Client: The target has a phenylalanine at the end of a helix, in a site otherwise rich in acidic residues. It is a PTS EIIA type-4 domain-containing protein from Bacillota.

The target sequence is MVSILISGHGQISLGVLDAFEMIFGADPDVQAVPFLKGEGLPQVNEKFTNVYNTLDGNQELLILVDVFGGTPYNAAAQLAFGKENVDIVTGVNLPMLLEAAAGKNQSLAQLVEYLKEVSKDGIKNFKEEVRGIQTDEEDEEDLL

The starting design, a 68-residue minibinder, is SPPLFRTYRQFPRIRDALILELGYFRRQIAALAAAGRADSRAGRSFRAQDAEAQRLFDDLVDRFLRLR

Structure prediction before any mutation:
């Protein structure tokens, strides 16, 4: 079972969690631990480490952060280094969190592979979607 | 288990539907529990539907990773 920690600068993780709960409901395996003004890497690493230390020995941890190389990422990387049961994915948003939470029964490695493939699907542009809708309408009558 | 999708274009639509169903069933389960009705017929029905939707989502992910 994968436990999910979301983080990022300021209120972003709290906002993503709030939106997630509107759609998916509260999930005891999904929590937000923000990087707030006045904190540095040691404070954020301590918060992440405290979450890790609450896990059962059979649990894995997926940390979703806002940007690669920021303080939340670096704090998570310090925790994850040398641990097979901890991994990090960057670019957290609502679609990514929904996919991660729905996929918690996967192994950590499989869930991370899945998220890397499908998270880009949540990024679309209107003009391309209009062209795709026309193509899908032409083929959709063949769907069962 | 039957295939969840026959073309790559079906995958996002089916995935989105399953995620929304999971969310709906889980919110109904939580609402019934808050009302003291977790073990009602409706509560058992929503838990069964949630379990089935979860099983289908797990199979969808497994298929995607095998076939990509």
């Amino acid at each position: 079972m994968v436990s999910i920690l979301i983080s990022g600068h300021g209120q972003i993780s709290l906002g993503v969690l709030d939106a997630f709960e509107m759609i998916f409901g509260a999930d005891p395996d999904v929590q937000a631990v923000p990087f707030l003004k006045g904190e540095g890497l040691p404070q954020v690493n301590e918060k992440f480490t405290n979450v890790y230390n609450t896990l059962d020995g059979n649990q894995e941890l997926l940390i979703l952060v806002d940007v690669f190389g920021g303080t939340p990422y670096n704090a998570a990387a310090q925790l994850a280094f040398g641990k097979e049961n901890v991994d990090i994915v960057t670019g957290v948003n609502l679609p990514m969190l929904l996919e991660a939470a729905a996929g918690k029964n996967q192994s950590l490695a499989q869930l991370v592979e899945y998220l890397k493939e499908v998270s880009k699907d949540g990024i679309k542009n209107f003009k391309e979607e209009v062209r795709g809708i026309q193509t899908d309408e032409e083929d959709e009558e063949d769907l069962l | 288990s039957p295939p969840l999708f026959r073309t790559y274009r079906q995958f996002p639509r089916i995935r989105d539907a399953l995620i929304l169903e999971l969310g709906y069933f889980r919110r109904q389960i939580a609402a019934l529990a808050a009302a003291g009705r977790a073990d009602s017929r409706a509560g058992r029905s929503f838990r069964a539907q949630d379990a089935e939707a979860q099983r289908l989502f797990d199979d969808l992910v497994d298929r995607f990773l095998r076939l990509r």

How does the binder meet that phenylalanine?

Consultant: Binder L22 and R26, on the first helix, rest against it, at target F24. The second helix runs past target A102 and Y114. All structures and outcomes here are computed predictions, and experiments could show something different.

Client: Round 1 edits the binder with R6Y, F11M and F57E. R6, in the opening loop, has no steady contact. F11 lies against target Y114 and V118, and F57 against target A102, G103 and Y114. What happens?

Consultant: The predicted effect is strongly negative, and no reliable pose emerges. Losing both aromatic rings and putting a charge on a largely nonpolar patch could each contribute.

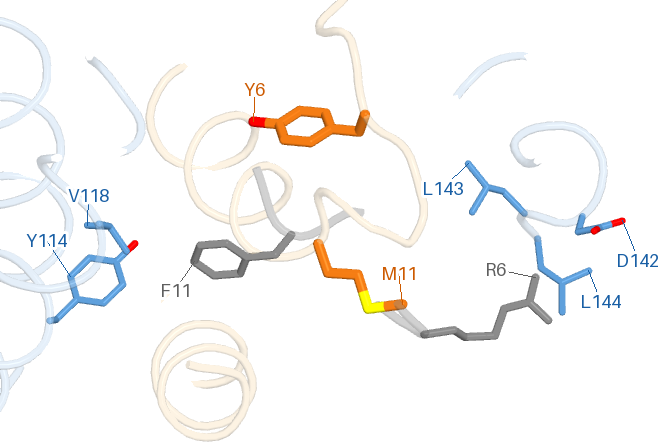
R6Y and F11M, overlaid on the earlier pose near target Y114, V118 and L144, with old side chains gray, new ones orange and target residues blue. Only one of the repeated predictions is pictured each time, with dashes for its possible hydrogen bonds; the discussion ignores those that don't recur across predictions.

Client: Round 2 tries Y8R, A33E and D62N. Y8 and A33, on the first helix, have no lasting contacts, while D62, on the second, grazes target Q106.

Consultant: This comes out ahead in the prediction and becomes the current lead. The edited positions gain no steady contacts, though binder R26 now forms a salt bridge with target D27. Charge near an acidic surface may matter, but no single edit can take the credit.

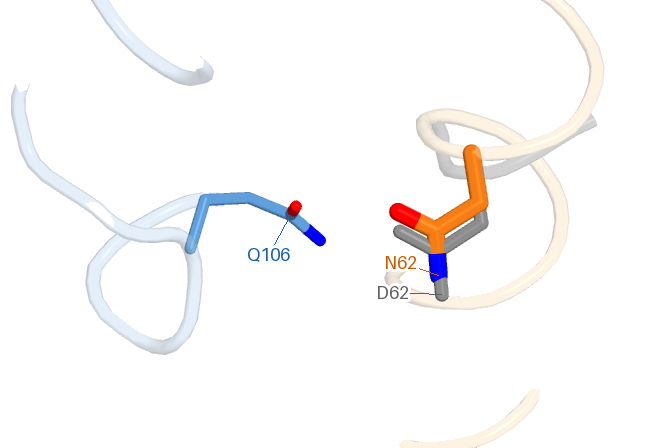
D62N beside target Q106.

Client: Round 3 is I19Y alone. The isoleucine, midway along the first helix, nestles against target F24, L98 and E99.

Consultant: It is predicted to bind far more weakly. The tyrosine touches L98 and E99 but loses F24. A long, polar-tipped ring probably fits this spot less well than a compact aliphatic side chain.

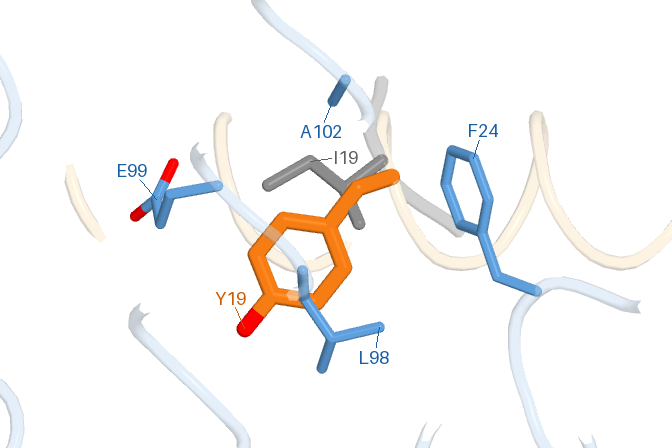
I19Y among target F24, L98, E99 and A102.

Client: Round 4 combines L22V, R26P and F57V. L22 and R26 touch target F24, and R26 also pairs with target D27 and lies near target K104. F57 covers target A102 and G103.

Consultant: The set is predicted to be highly deleterious, with no dependable placement. Valines have less reach and proline disrupts helices, so both helices may lose their grip.

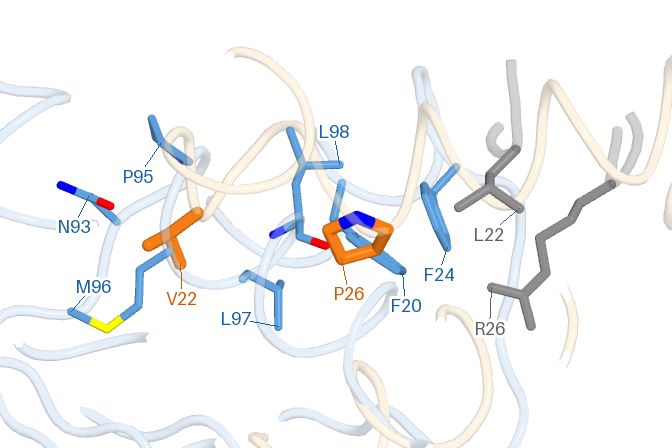
R26P and L22V, superimposed on the earlier pose near target F20, F24 and L98.

Client: What about round 5, with G23M, D58N and F64Y? G23 skims target I23 and F24. On the second helix, D58 hydrogen-bonds to target N105, and F64 sits against target Y114, E117 and V118.

Consultant: It falls far behind in the prediction, and the pose is uncertain. Methionine may crowd a space that glycine leaves open, although the altered hydrogen bonding at the other positions could also matter.

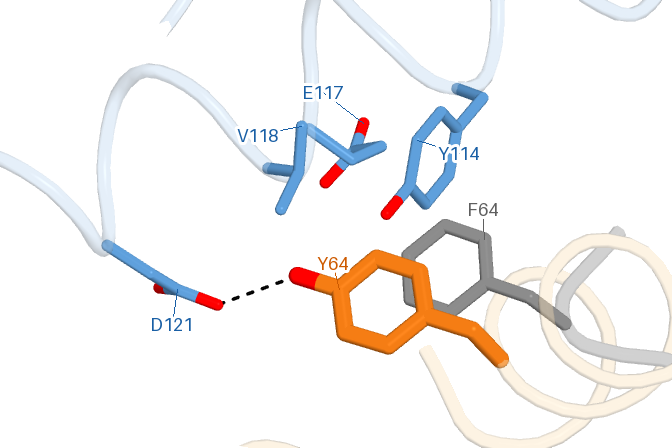
F64Y near target Y114, E117, V118 and D121.

Client: Round 6 makes N62P, where the asparagine only brushes target Q106.

Consultant: The edit is predicted to be neutral, so it is not kept. Proline grazes target Q106 and Q110. Binder D58 gains contacts with target N105 and Q106, and binder F57 with target Y114, while binder L65 loses target Q110. These shifts may offset one another.

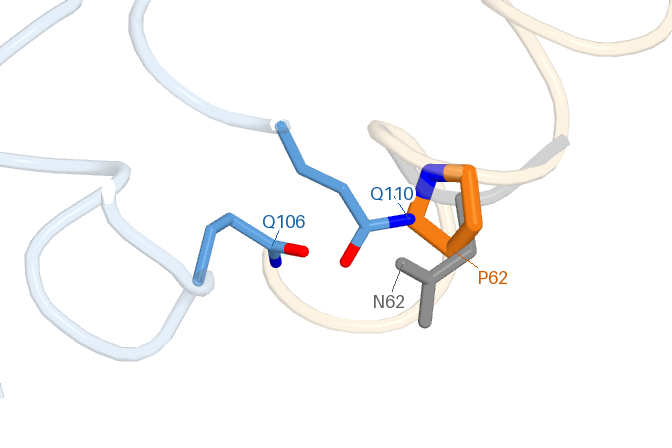
N62P beside target Q106 and Q110.

Client: Round 7 is P12R, in the first helix. The proline has no steady partner on the target.

Consultant: It is predicted to bind more tightly, and joins the current lead. The arginine lies against target D121, despite the like charge of target K124 nearby. It plausibly complements the acidic surface, and removing proline may also steady the helix.

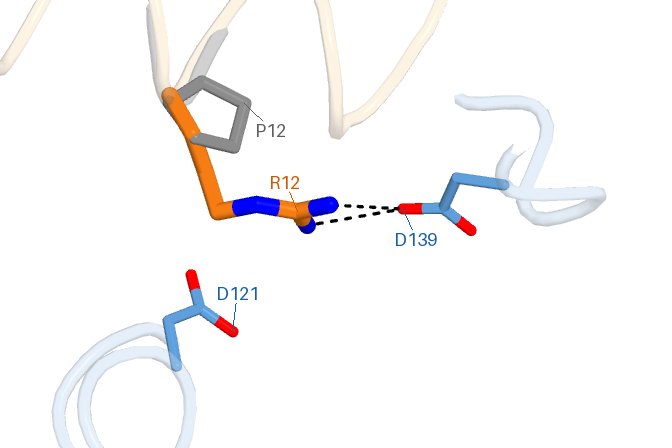
P12R near target D121 and D139.

Client: Round 8 tries L67A at the end of the second helix, where leucine rests on target L144.

Consultant: That is predicted to be harmless, though no improvement, and the current lead stands. Alanine hardly reaches L144, which suggests that this contact with the target's tail contributes little.

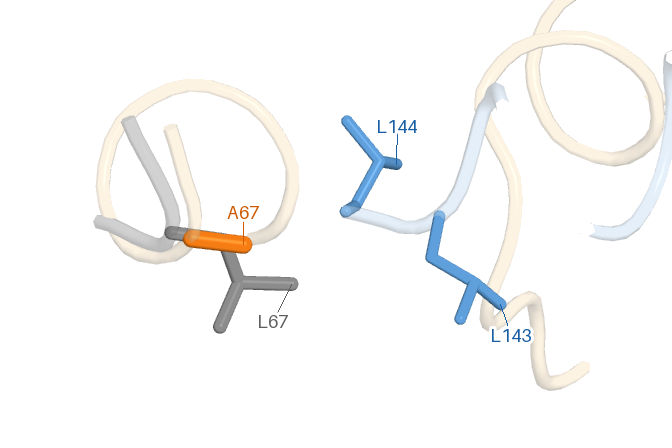
L67A beside target L143 and L144.

Client: Round 9 brings R8Y, R15M and L22F, all on the first helix. R8 now forms a salt bridge with target E117, R15 forms one with target E99, and L22 touches target F24.

Consultant: The predicted effect is sharply negative, without a trustworthy pose. Neither replacement for arginine can form a salt bridge, and phenylalanine may crowd F24. Their shares cannot be separated.

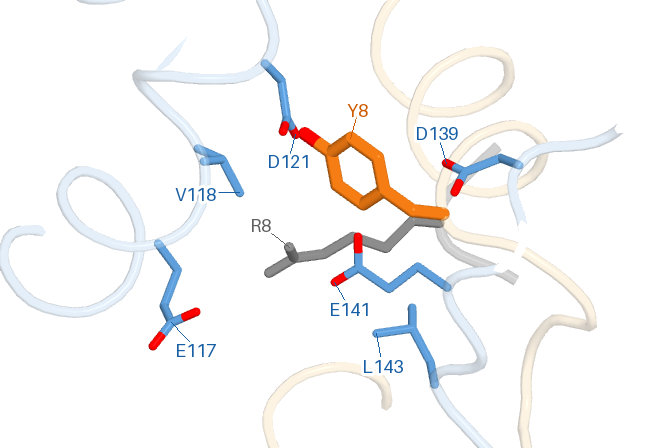
R8Y, laid over the earlier pose near target E117, D121 and E141.

Client: Round 10 is R8V, Q54L and V61L. R8 pairs with target E117. On the second helix, Q54 hydrogen-bonds to the backbone of target A102, and V61 contacts target Q106 and Y114.

Consultant: It comes out behind in the prediction. V8 touches target D142, L54 rests on A102, and L61 keeps the valine's partners. Binder D58 swaps its hydrogen bond from target N105 to Q106, and binder R12 and R15 gain contacts with target D121. These gains apparently fail to repay the lost salt bridge and backbone hydrogen bond.

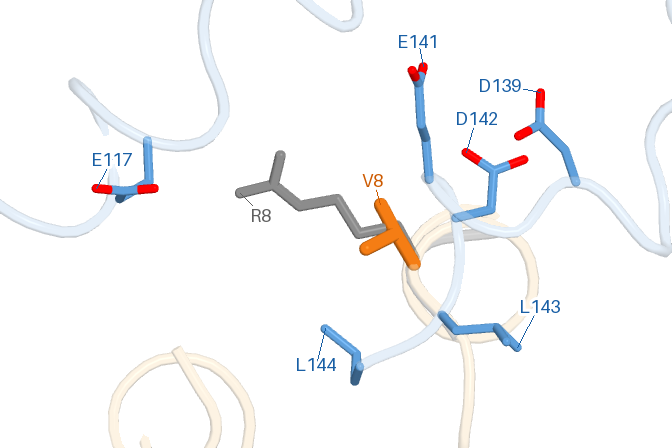
R8V near target E117, E141 and D142.

Client: Round 11 returns to I19Y, now with R12 in the binder. I19 still touches target F24, L98 and E99.

Consultant: The edit is predicted to be very harmful. This time tyrosine keeps those partners, adds target A102 and hydrogen-bonds to E99, while binder R26 loses F24. The ring may distort the surrounding fit, so extra contacts need not mean better predicted binding.

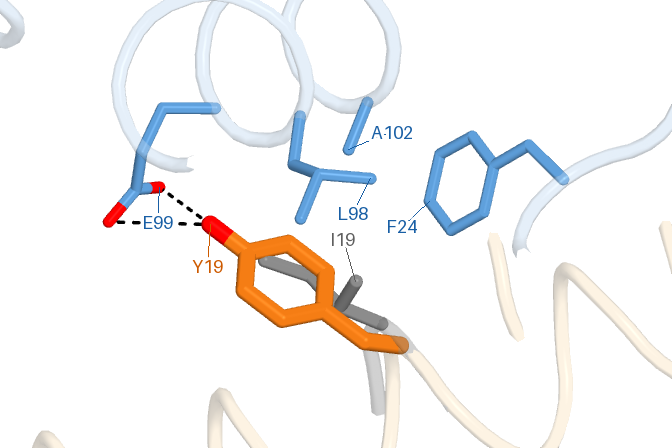
I19Y with target F24, L98, E99 and A102.

Client: Round 12 tries R12Y, R27L and F57L. R12 lies against target D121, R27 on the first helix hydrogen-bonds to the backbone of target I23, and F57 covers target A102 and G103.

Consultant: This variant is predicted to bind more weakly. Y12 touches target V118 and D121, but L27 only skims the stretch around I23, and L57 scarcely reaches A102. Binder F11, D58 and V61 also lose contacts, and binder D16 nears the like charge of target E99. The interface seems to loosen broadly.

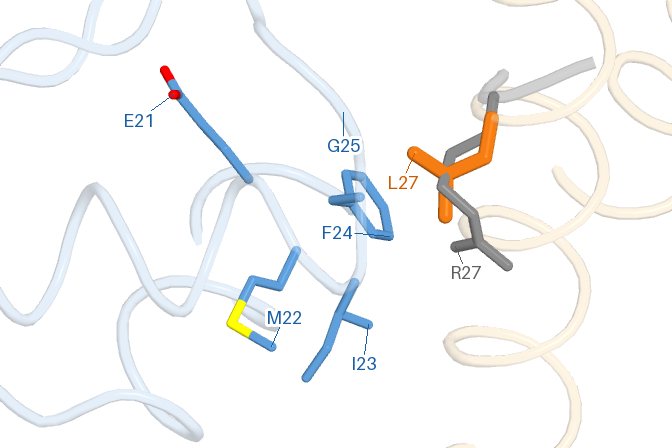
R27L near target E21, M22, I23 and G25.

Client: Round 13 pairs R12Y and F57L with L22E. R12 and F57 start with those same contacts, and L22 rests on target F24.

Consultant: It lands far behind in the prediction, with no convincing pose. Compared with round 12, it keeps R27 and changes L22, so a charge against the F24 ring is a likely cause of the larger drop.

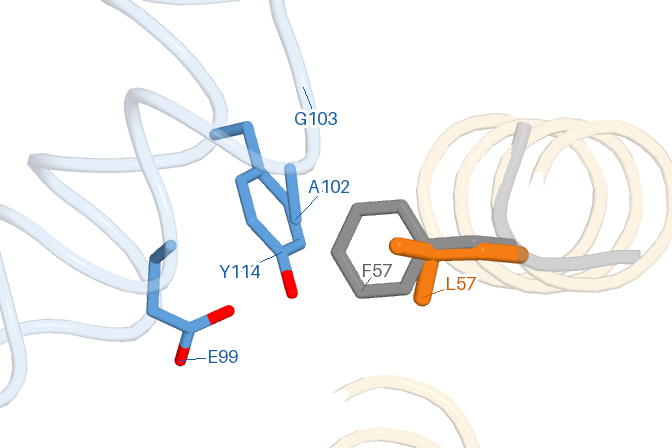
F57L, overlaid on the earlier pose near target A102, G103 and Y114.

Client: Round 14 edits the binder's terminal loops with F5M, R6K and R68E. F5 grazes target L144, R6 grazes target L143 and L144, and R68 forms a salt bridge with target E117.

Consultant: The combination is predicted to be strongly deleterious, and its placement is unresolved. Reversing a charge beside a glutamate is the likeliest reason, though that edit is not tested alone.

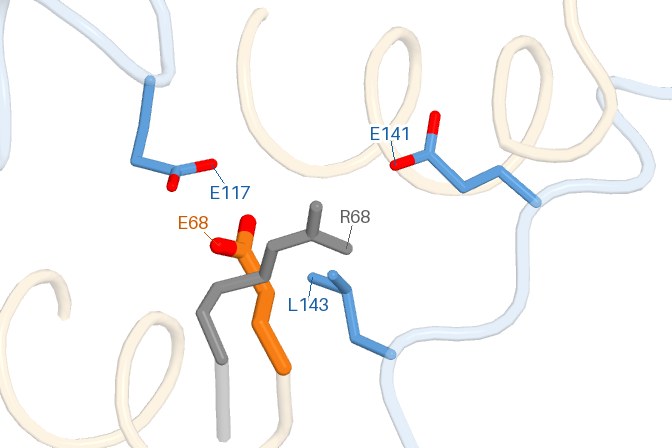
R68E, superimposed on the earlier pose near target E117, E141 and L143.

Client: Round 15 is N62Q, R63E and L67A, on the second helix. N62 brushes target Q106 and Q110, R63 has no steady contact, and L67 touches target L144.

Consultant: The predicted effect is positive, and all three enter the current lead. Q62 hydrogen-bonds to Q106 and Q110, E63 stays clear of the target, and A67 grazes L144. Since L67A alone is predicted to be neutral, glutamine's longer reach is an appealing explanation, but R63E may contribute.

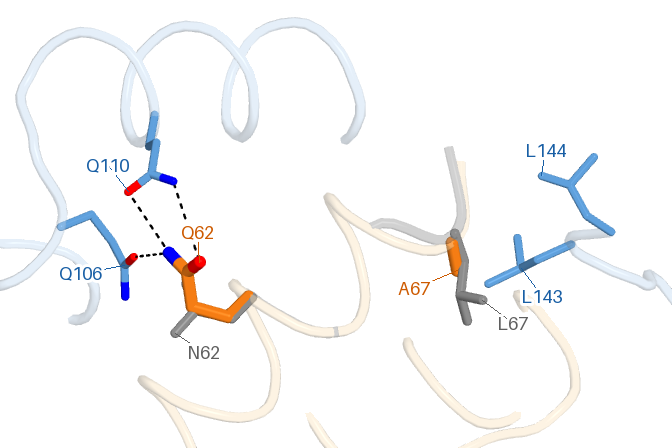
N62Q and L67A with target Q106, Q110, L143 and L144.

Client: Round 16 makes R9K, early in the first helix, where arginine pairs with target E138.

Consultant: The prediction is essentially level, so R9 stays. Lysine loses that salt bridge and merely brushes target D136. Perhaps a positive charge near the acidic tail is enough, without a particular pairing.

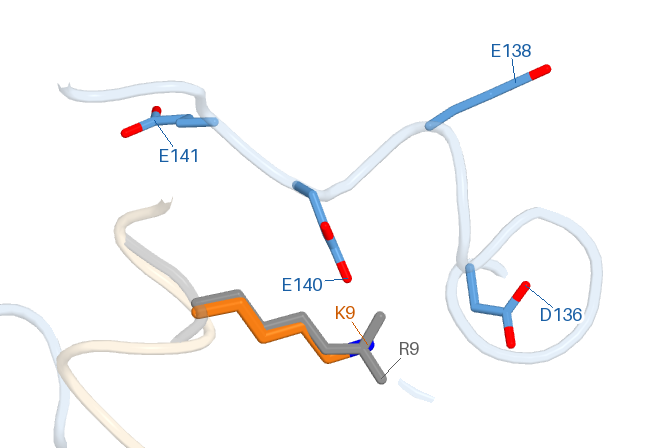
R9K near target D136, E138, E140 and E141.

Client: Round 17 combines L22F, F57T and V61D. L22 touches target F24, F57 covers target A102 and G103, and V61 meets target Q106 and Y114.

Consultant: Predicted binding is much weaker, with no credible pose. Small polar or charged side chains probably replace the second helix's nonpolar contacts poorly, and the ring at binder position 22 may add strain.

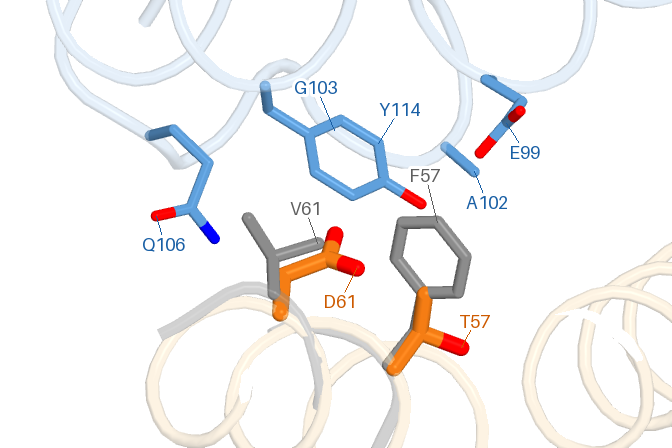
F57T and V61D, laid over the earlier pose near target A102, G103, Q106 and Y114.

Client: Round 18 is F5L, R26V and R27I. F5 now has no steady contact, R26 leans on target F24, and R27 hydrogen-bonds to the backbone of target I23.

Consultant: These are predicted to be very harmful together, leaving the pose in doubt. The shorter, branched replacements lack arginine's reach and hydrogen-bonding tip, which may unseat this part of the helix.

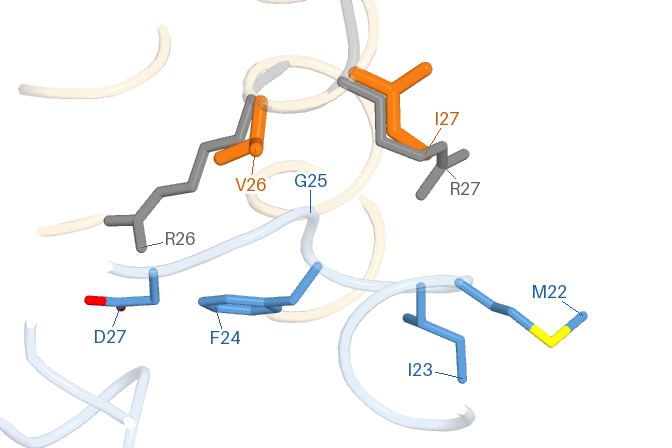
R27I and R26V, overlaid on the earlier pose near target I23, F24 and D27.

Client: Round 19 tries R8F, F11E and L65A. R8 now engages target E117, D121 and E141, including a salt bridge to D121. F11 sits on target Y114 and V118, and L65, on the second helix, meets target Q110, E113 and Y114.

Consultant: It comes out far behind in the prediction, and no firm pose appears. The edits remove a salt bridge, bring negative charge to an acidic neighborhood and reduce packing around Y114, any of which might be costly.

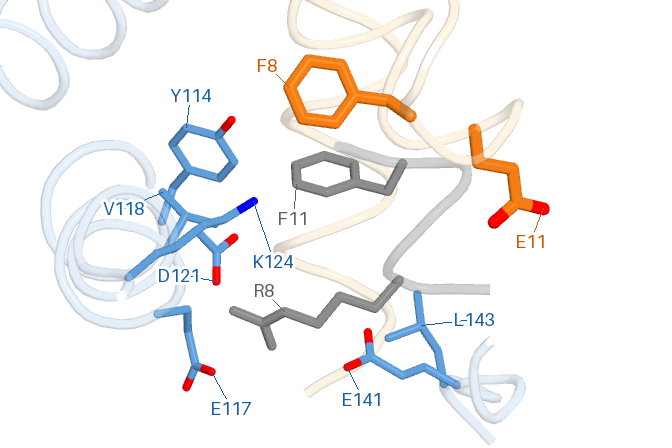
R8F and F11E, superimposed on the earlier pose near target Y114, V118, D121 and E141.

Client: Which design is best overall?

Consultant: The one from round 15, carrying Y8R, P12R, A33E, D62Q, R63E and L67A relative to the start. It is predicted to bind far more tightly than the starting design, with a confidently modelled interface.

Its sequence is SPPLFRTRRQFRRIRDALILELGYFRRQIAALEAAGRADSRAGRSFRAQDAEAQRLFDDLVQEFLRAR

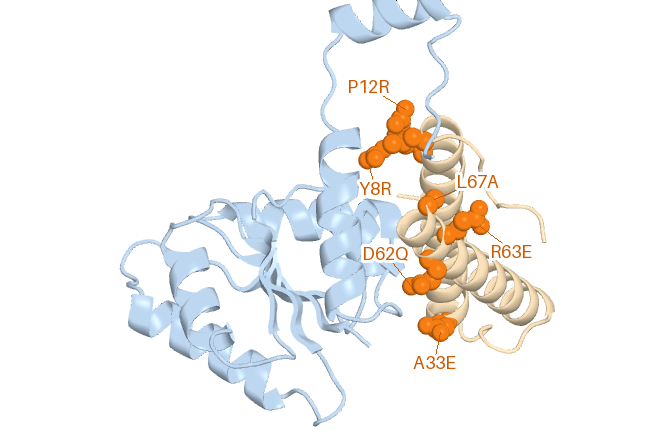
The whole final complex, with the target pale blue, the binder pale orange and side chains that differ from the start shown as orange spheres.

Client: So what does this target want from a binder?

Consultant: The predictions favor a nonpolar center bordered by positive charges and hydrogen bonds. Target F24 is met by binder I19, L22 and R26. Binder F57 covers target A102 and G103, while binder F11, V61, F64 and L65 surround target Y114.

At the edges, the predictions favor arginines at binder positions 8, 12, 15 and 68, facing target E99, E113, E117, D121 and E141. Binder R27 and Q54 bond to the target's backbone, and binder D58 and Q62 to its amide side chains. Binder position 9 tolerates lysine, and 67 tolerates alanine.

The single edits give the firmest evidence, favoring arginine over proline at binder position 12 and isoleucine over tyrosine at 19. The combined edits argue more tentatively against shrinking binder F57, replacing binder L22, putting acids on the nonpolar patches or removing the arginines that hold the border.